Shaping a minibinder against an ACT domain protein

The target was the UPF0735 ACT domain-containing protein PPSC2_19335, possibly represented here by a single domain. Its site combined a helix, an exposed strand edge and neighbouring loops. All the structures and outcomes that follow were predicted by computer, and none was checked by experiment.

The target sequence was: MKERYYLVREDILPEAIVKTIQVKLLLASGDVKTVHDAVEQVGLSRSAFYKYKDGIHLVNQLERERIVNISIDLEHQSGMLSRVLGRVADYGGNVLTIQQSIPLQGRANVVISVEMSRLSDELGVLLEGLESISGVKRVRLIGQG

The starting binder, 84 residues long, was: NNLDLFLILDNKAAPFLEQLEREGIEGASFLMRFDSDGNFSVTFTDGGIEISISLTSDDEEEVIREVDEFLRRIRRAIRRARRQ

Here is the predicted structure of the unmutated complex.
């Protein structure tokens, strides 16, 4: 058990947290080259940025990114991937890639990339649906894009 | 459809990886993907060996034959590498 994360609506977050995400986006886009310039442009102190930057992440927005990467730990038995892929399809997801690795101690790890038309509400439902499959041991959202 | 190709591959790839595990091979994986043209590709790697194919047939039996040959090719490459 490592760090715990929560999904929180932007409108209830402290301003410094929202600005931290804005600085991260500005740096990632390449429009600004330094932390100094980015925090000045956003109106955030450097100390606040470094305090929050590693613990706060933007969840994918419907209009910006429609692909998610999901890591799934499965019991190593026939038909498990079929059940996973069928569930993704039932929720309207389109599987684009699958990475299947050698099983370790009777558990297989599969990483899938899924394209969804409405990611914000449907992602939570999809993840819960995958976790409910008998033989699925762990479902983790790795990243977006 | 895309699901059918993934399932054909899983039926072959999962037992293959399981056998590699029993032989003490670590770090092996398959990457299965559709490209922008809709072609389905499969890449095997164990960190040293990298072998890929593209599957363009709509005929399930031909896809199965291509996958079986792909797996035989991988097996031969692994055996060759272990002799060295």
């Amino acid at each position: 058990m490592k760090e715990r994360y929560y999904l929180v609506r932007e409108d209830i977050l402290p301003e410094a947290i929202v600005k931290t995400i804005q600085v991260k986006l500005l740096l990632a886009s390449g429009d600004v080259k330094t932390v100094h310039d980015a925090v000045e442009q956003v109106g955030l102190s450097r100390s606040a940025f470094y305090k929050y930057k590693d613990g706060i992440h933007l969840v994918n927005q419907l209009e910006r990114e429609r692909i998610v990467n999901i890591s799934i730990d499965l019991e190593h038995q026939s038909g498990m991937l079929s059940r996973v892929l069928g569930r993704v399809a039932d929720y309207g997801g389109n599987v684009l890639t699958i990475q299947q690795s050698i099983p370790l101690q009777g558990r297989a790890n599969v990483v899938i990339s899924v394209e969804m038309s409405r990611l914000s509400d449907e992602l939570g439902v999809l993840l819960e649906g995958l976790e409910s499959i008998s033989g699925v041991k762990r479902v983790r959202l790795i990243g977006q894009g | 459809n895309n699901l059918d190709l993934f399932l054909i591959l899983d039926n072959k790839a999962a037992p293959f990886l399981e056998q590699l595990e029993r032989e003490g091979i670590e770090g092996a994986s398959f990457l299965m993907r559709f490209d922008s043209d809709g072609n389905f590709s499969v890449t095997f790697t164990d960190g040293g060996i990298e072998i890929s194919i593209s599957l363009t047939s709509d005929d399930e039996e031909e896809v199965i034959r291509e996958v079986d040959e792909f797996l035989r090719r991988i097996r031969r490459a692994i055996r060759r590498a272990r002799r060295q």

The target's helix presented L81, S82 and L85, and its strand ran from N94 to S101, followed by I102 and P103. The binder's first helix lay across this surface, while its residues 28 to 34 paired with the target strand through backbone hydrogen bonds. Each mutant was built from the running best and compared with it.

The first mutant, F6K, L7A, E18S and E21S, came out far behind in the prediction. The original side chains had touched the target's V95 and I98, S82, H76, and I102 and P103, respectively. No reliable binding arrangement emerged, and no single replacement could be blamed.

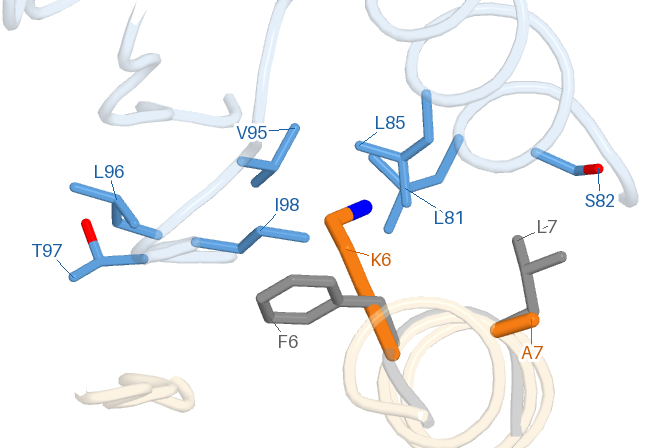
F6K and L7A, overlaid on the earlier design's pose near target S82, L85, V95 and I98, with old side chains gray, new ones orange and target residues blue. Only one of the repeated predictions is pictured each time, with dashes for its possible hydrogen bonds; the text goes by what most predictions agree on, which may be fewer bonds.

A28I alone also fell far behind. The binder's loop alanine had rested against target I102 and shared a backbone hydrogen bond with it. The mutant could not be placed with confidence, suggesting that a bulky, branched side chain crowded this close approach.

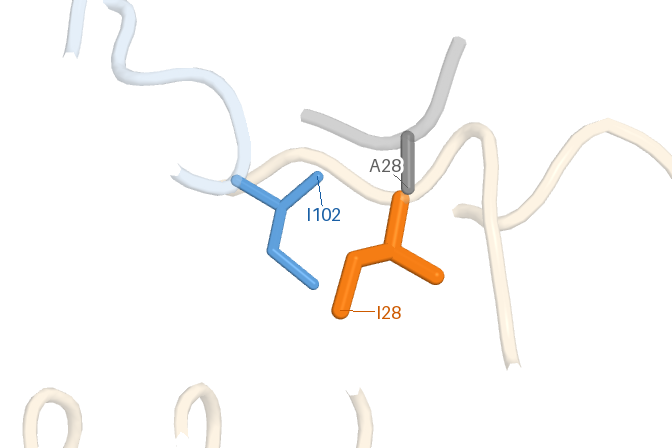
A28I beside target I102.

L3V, E18R, M32R and R33Y together finished far behind, with no dependable model of the complex. Binder L3 had touched target L85, E18 had bonded to H76, and M32 and R33 had lain along I98 and T97. Arginine may have suited the greasy surroundings of I98 poorly, but it was not tested alone.

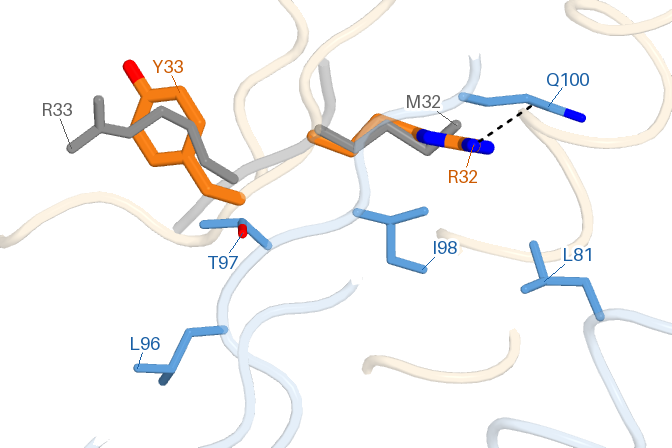
M32R and R33Y near target L96, T97 and I98.

The prediction put L7A with L20M behind. Binder L7 had leaned on target S82, whereas L20 only grazed I102. Shortening L7 may have removed useful packing, though the mutant's placement was too uncertain to tell.

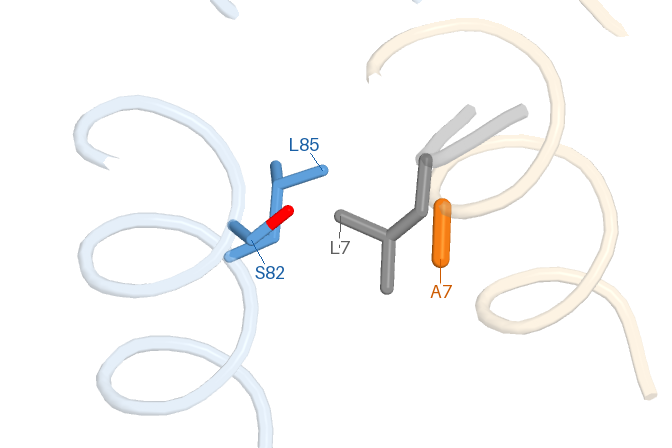
L7A near target S82 and L85.

A14S came out ahead. Alanine on the binder's helix had hardly reached target Q100, and serine formed a hydrogen bond with it. A hydroxyl apparently gave the glutamine a partner while adding little bulk. This mutant became the running best.

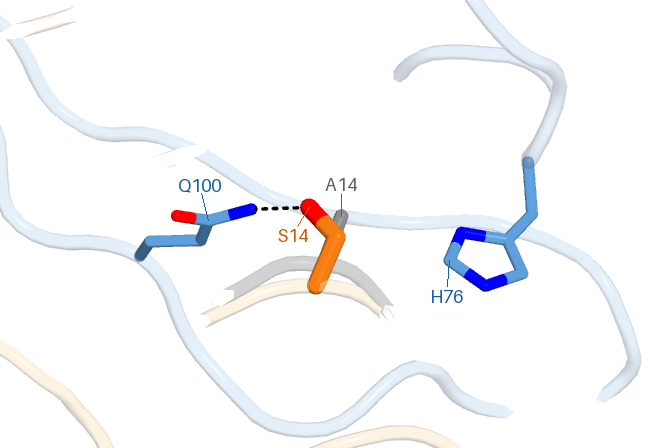
A14S with target H76 and Q100.

Next, D10A moved ahead in the prediction and was kept. Alanine preserved the contact with target L81 but gave up the aspartate's hydrogen bond to Q100. Binder L7 gained target L85, F6 traded L85 for T97, and F34 lost its backbone bond to L96. Removing a charge beside a leucine, and adding a good helix former, plausibly outweighed the lost bonds.

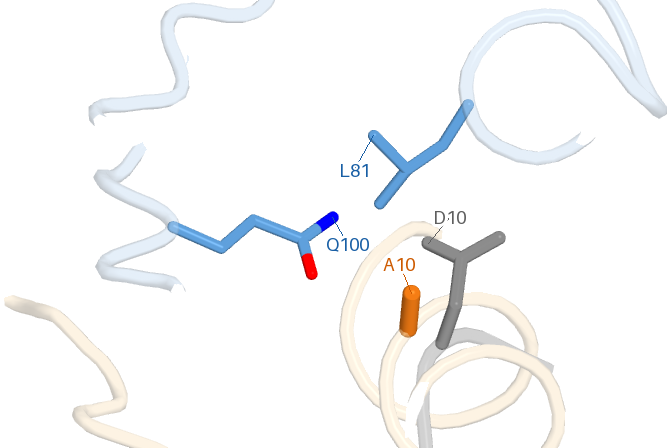
D10A with target L81 and Q100.

L20F, E21G, L31Y and R33E landed behind. Glycine gave up the packing of binder E21 on target I102 and P103, and the larger F20 still only brushed I102. On the binder's strand, position 31 switched from target Q99 to T97, which position 33 continued to touch. The bond from S14 to target Q100 also vanished, so several losses could have contributed.

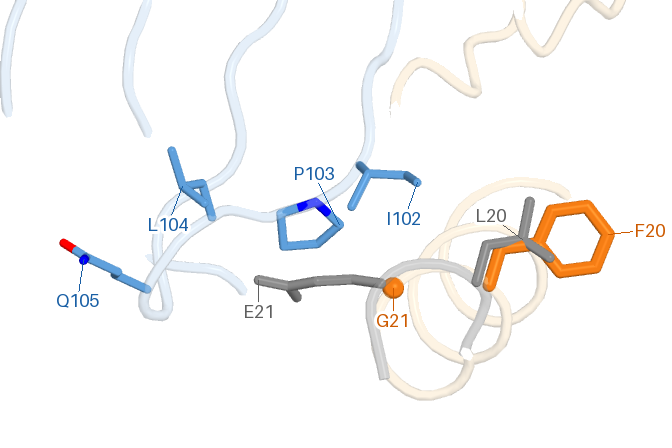
E21G and L20F near target I102 and P103.

With F6I and L17V, the design dropped far behind and had no trustworthy docked structure. Binder F6 had covered the target strand from V95 to I98, and L17 had covered Q100 to I102. The smaller, beta-branched replacements may have lost reach or weakened the helix.

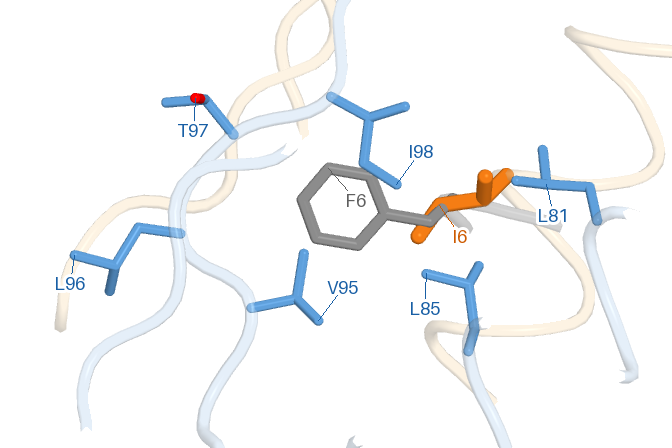
F6I near target V95, L96, T97 and I98.

F6K, E18G, F30Y and M32L came out about level, and the running best stayed. Lysine exchanged the ring's broad packing for hydrogen bonds to target N94 and the V95 backbone, while still lying against V95. Y30 added a bond to target Q100, L32 kept its contacts with I98, and G18 lost the bond to H76. Binder L3 also reached target A89, and F34 regained L96. Gains and losses may have cancelled.

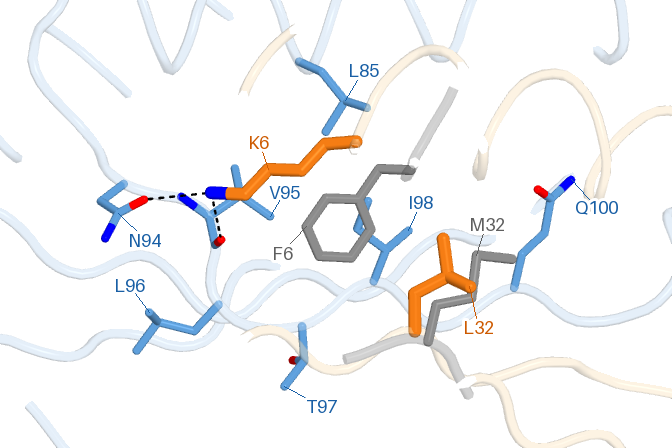
F6K and M32L near target N94, V95 and I98.

A10G, S14L, E18D and A28G also drew level and were not kept. Leucine lost serine's bond to target Q100, but the backbone of G10 bonded to it instead. D18 still held target H76, and G28 retained its backbone bond to I102 without the packing. Position 28 thus tolerated shrinking, at least in this company.

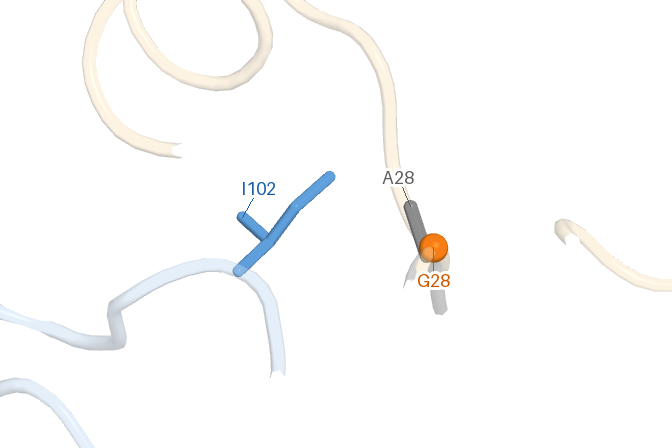
A28G beside target I102.

On its own, F6E came out far behind. Of the target stretch from V95 to I98 that the ring had covered, glutamate touched only I98. It probably put a charge on a largely nonpolar patch without the compensating bonds that lysine could make.

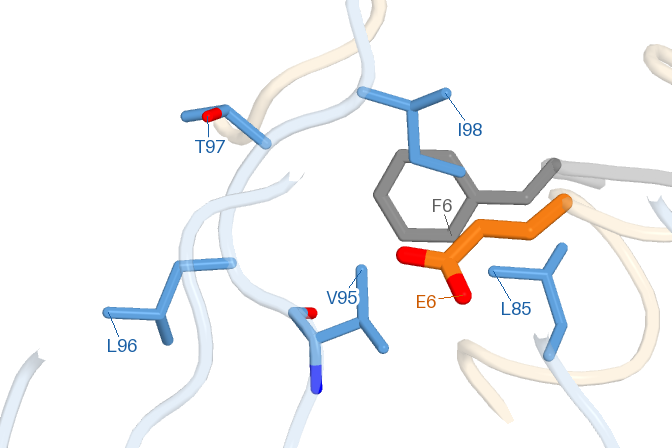
F6E near target V95, L96, T97 and I98.

The combination F6L, L17F, E18K and S29A trailed by a wide margin in the prediction. It altered both of the binder helix's broad contacts with the target strand, along with contacts to H76 and S101. Without a credible complex, the cause remained open.

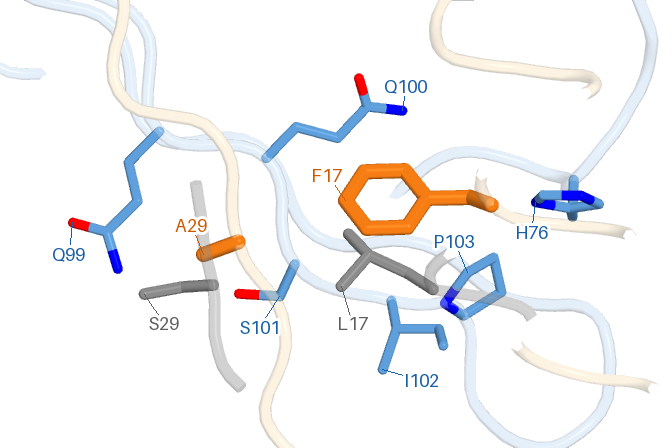
L17F and S29A near target Q100, S101 and I102.

L20R with M32L ended up behind. Arginine, like leucine before it, scarcely touched target I102. L32 kept the backbone bond to target I98 but lost methionine's packing there. That loss may have mattered, although L32 had packed successfully in an earlier mutant.

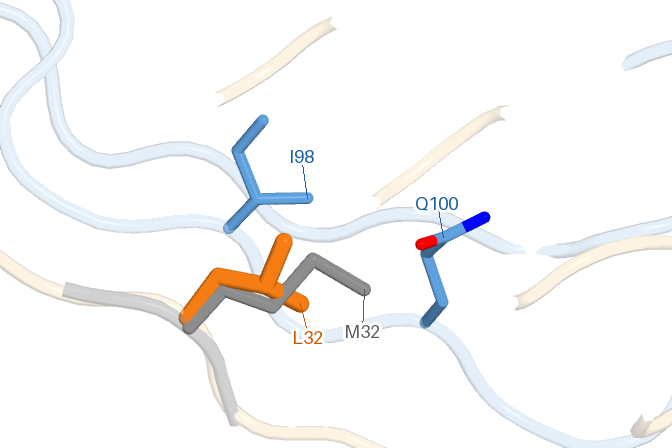
M32L with target I98 and Q100.

F6Y and L17P came out far behind, with no convincing placement on the target. Tyrosine added a hydroxyl to the ring that had covered target V95 to I98. Proline, which tends to break helices, was the likelier suspect, since it replaced the leucine lying on target Q100 to I102.

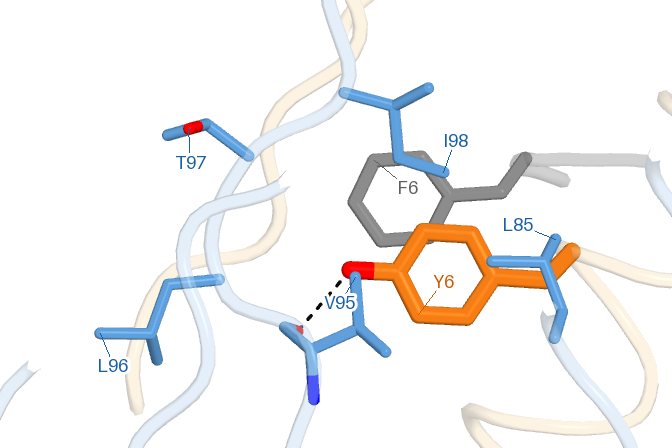
F6Y near target V95, T97 and I98.

L7K with I25V pulled ahead and became the running best. In the binder's loop, valine packed on target I102, which isoleucine had only skimmed. Lysine made lighter contact with target S82 and L85 than leucine had, and grazed G86. The loop may have fitted better, or position 7 may have suited a long side chain with a water-friendly tip.

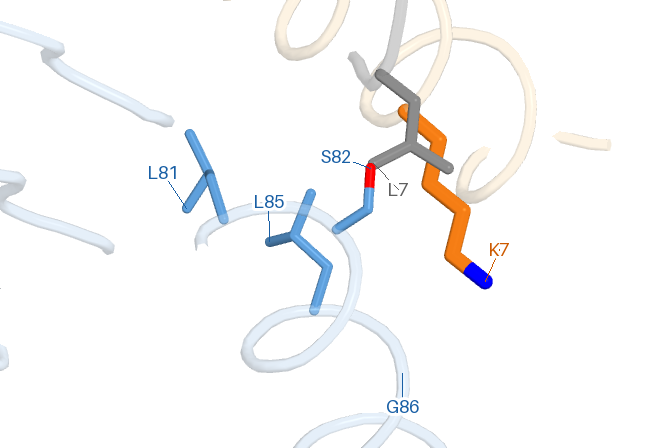
L7K near target S82, L85 and G86.

F6K, K12M, E18G and R33E came out far ahead in the prediction, and all were carried forward. K6 again bonded to target N94 and the V95 backbone, while binder N1 gained target N94 and L3 gained G86 and A89. Position 12 had no steady contact before or after. G18 and E33 loosened their contacts with target H76 and T97, respectively, and S29 lost S101. The start of the helix seemed better seated, but F6K and E18G had also appeared in a level mutant, so the gain belonged to the combination and its background.

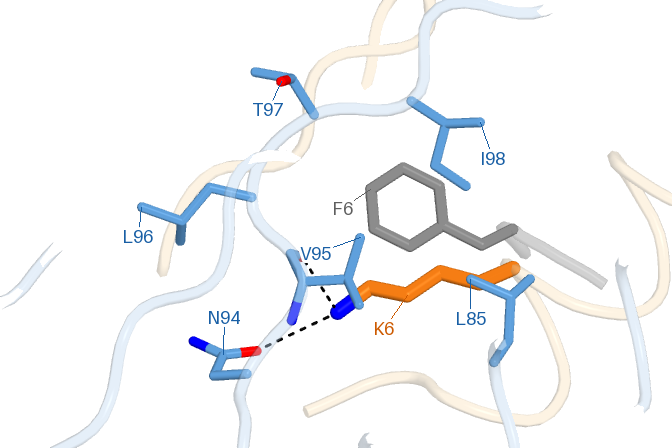
F6K near target N94, V95 and I98.

E21A made little difference to the prediction and was not kept. Alanine packed on target I102 and P103 as glutamate had, suggesting that the base of the side chain mattered more than its charge.

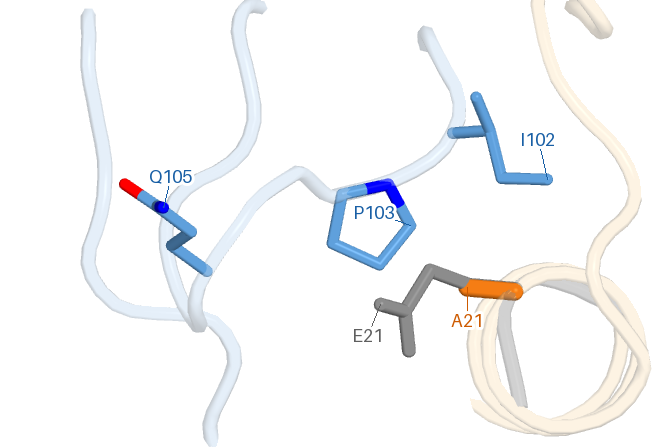
E21A with target I102 and P103.

The best design overall carried F6K, L7K, D10A, K12M, A14S, E18G, I25V and R33E. It came out far ahead of the start, with a confidently predicted interface.

Its sequence was: NNLDLKKILANMASPFLGQLEREGVEGASFLMEFDSDGNFSVTFTDGGIEISISLTSDDEEEVIREVDEFLRRIRRAIRRARRQ

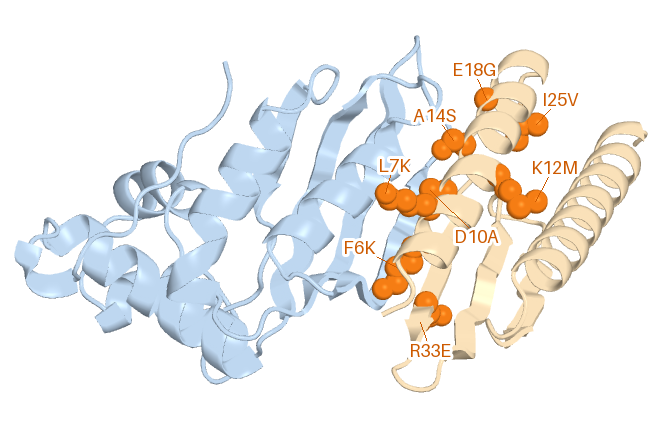
The final complex, with the target pale blue, the binder pale orange and side chains that differ from the start as orange spheres.

So what did this target want? The predictions favored a binder strand pairing through residues 28, 30, 32 and 34 with target I102, Q100, I98 and L96, with a small side chain at 28 and methionine at 32. Along the binder's helix, they favored alanine at 10 beside target L81 and serine at 14 bonding to Q100. Lysine at 6, reaching target N94 and V95, worked in the right company. The best model also kept L3 against the target helix, K7 beside S82, and L17, V25 and the base of residue 21 around I102.

The clearest things to avoid were isoleucine at binder position 28 and glutamate at 6, each heavily penalized alone. Alanine at 7 and replacements of L17 or L20 always came out behind too, but only ever alongside other changes, so those warnings were less certain.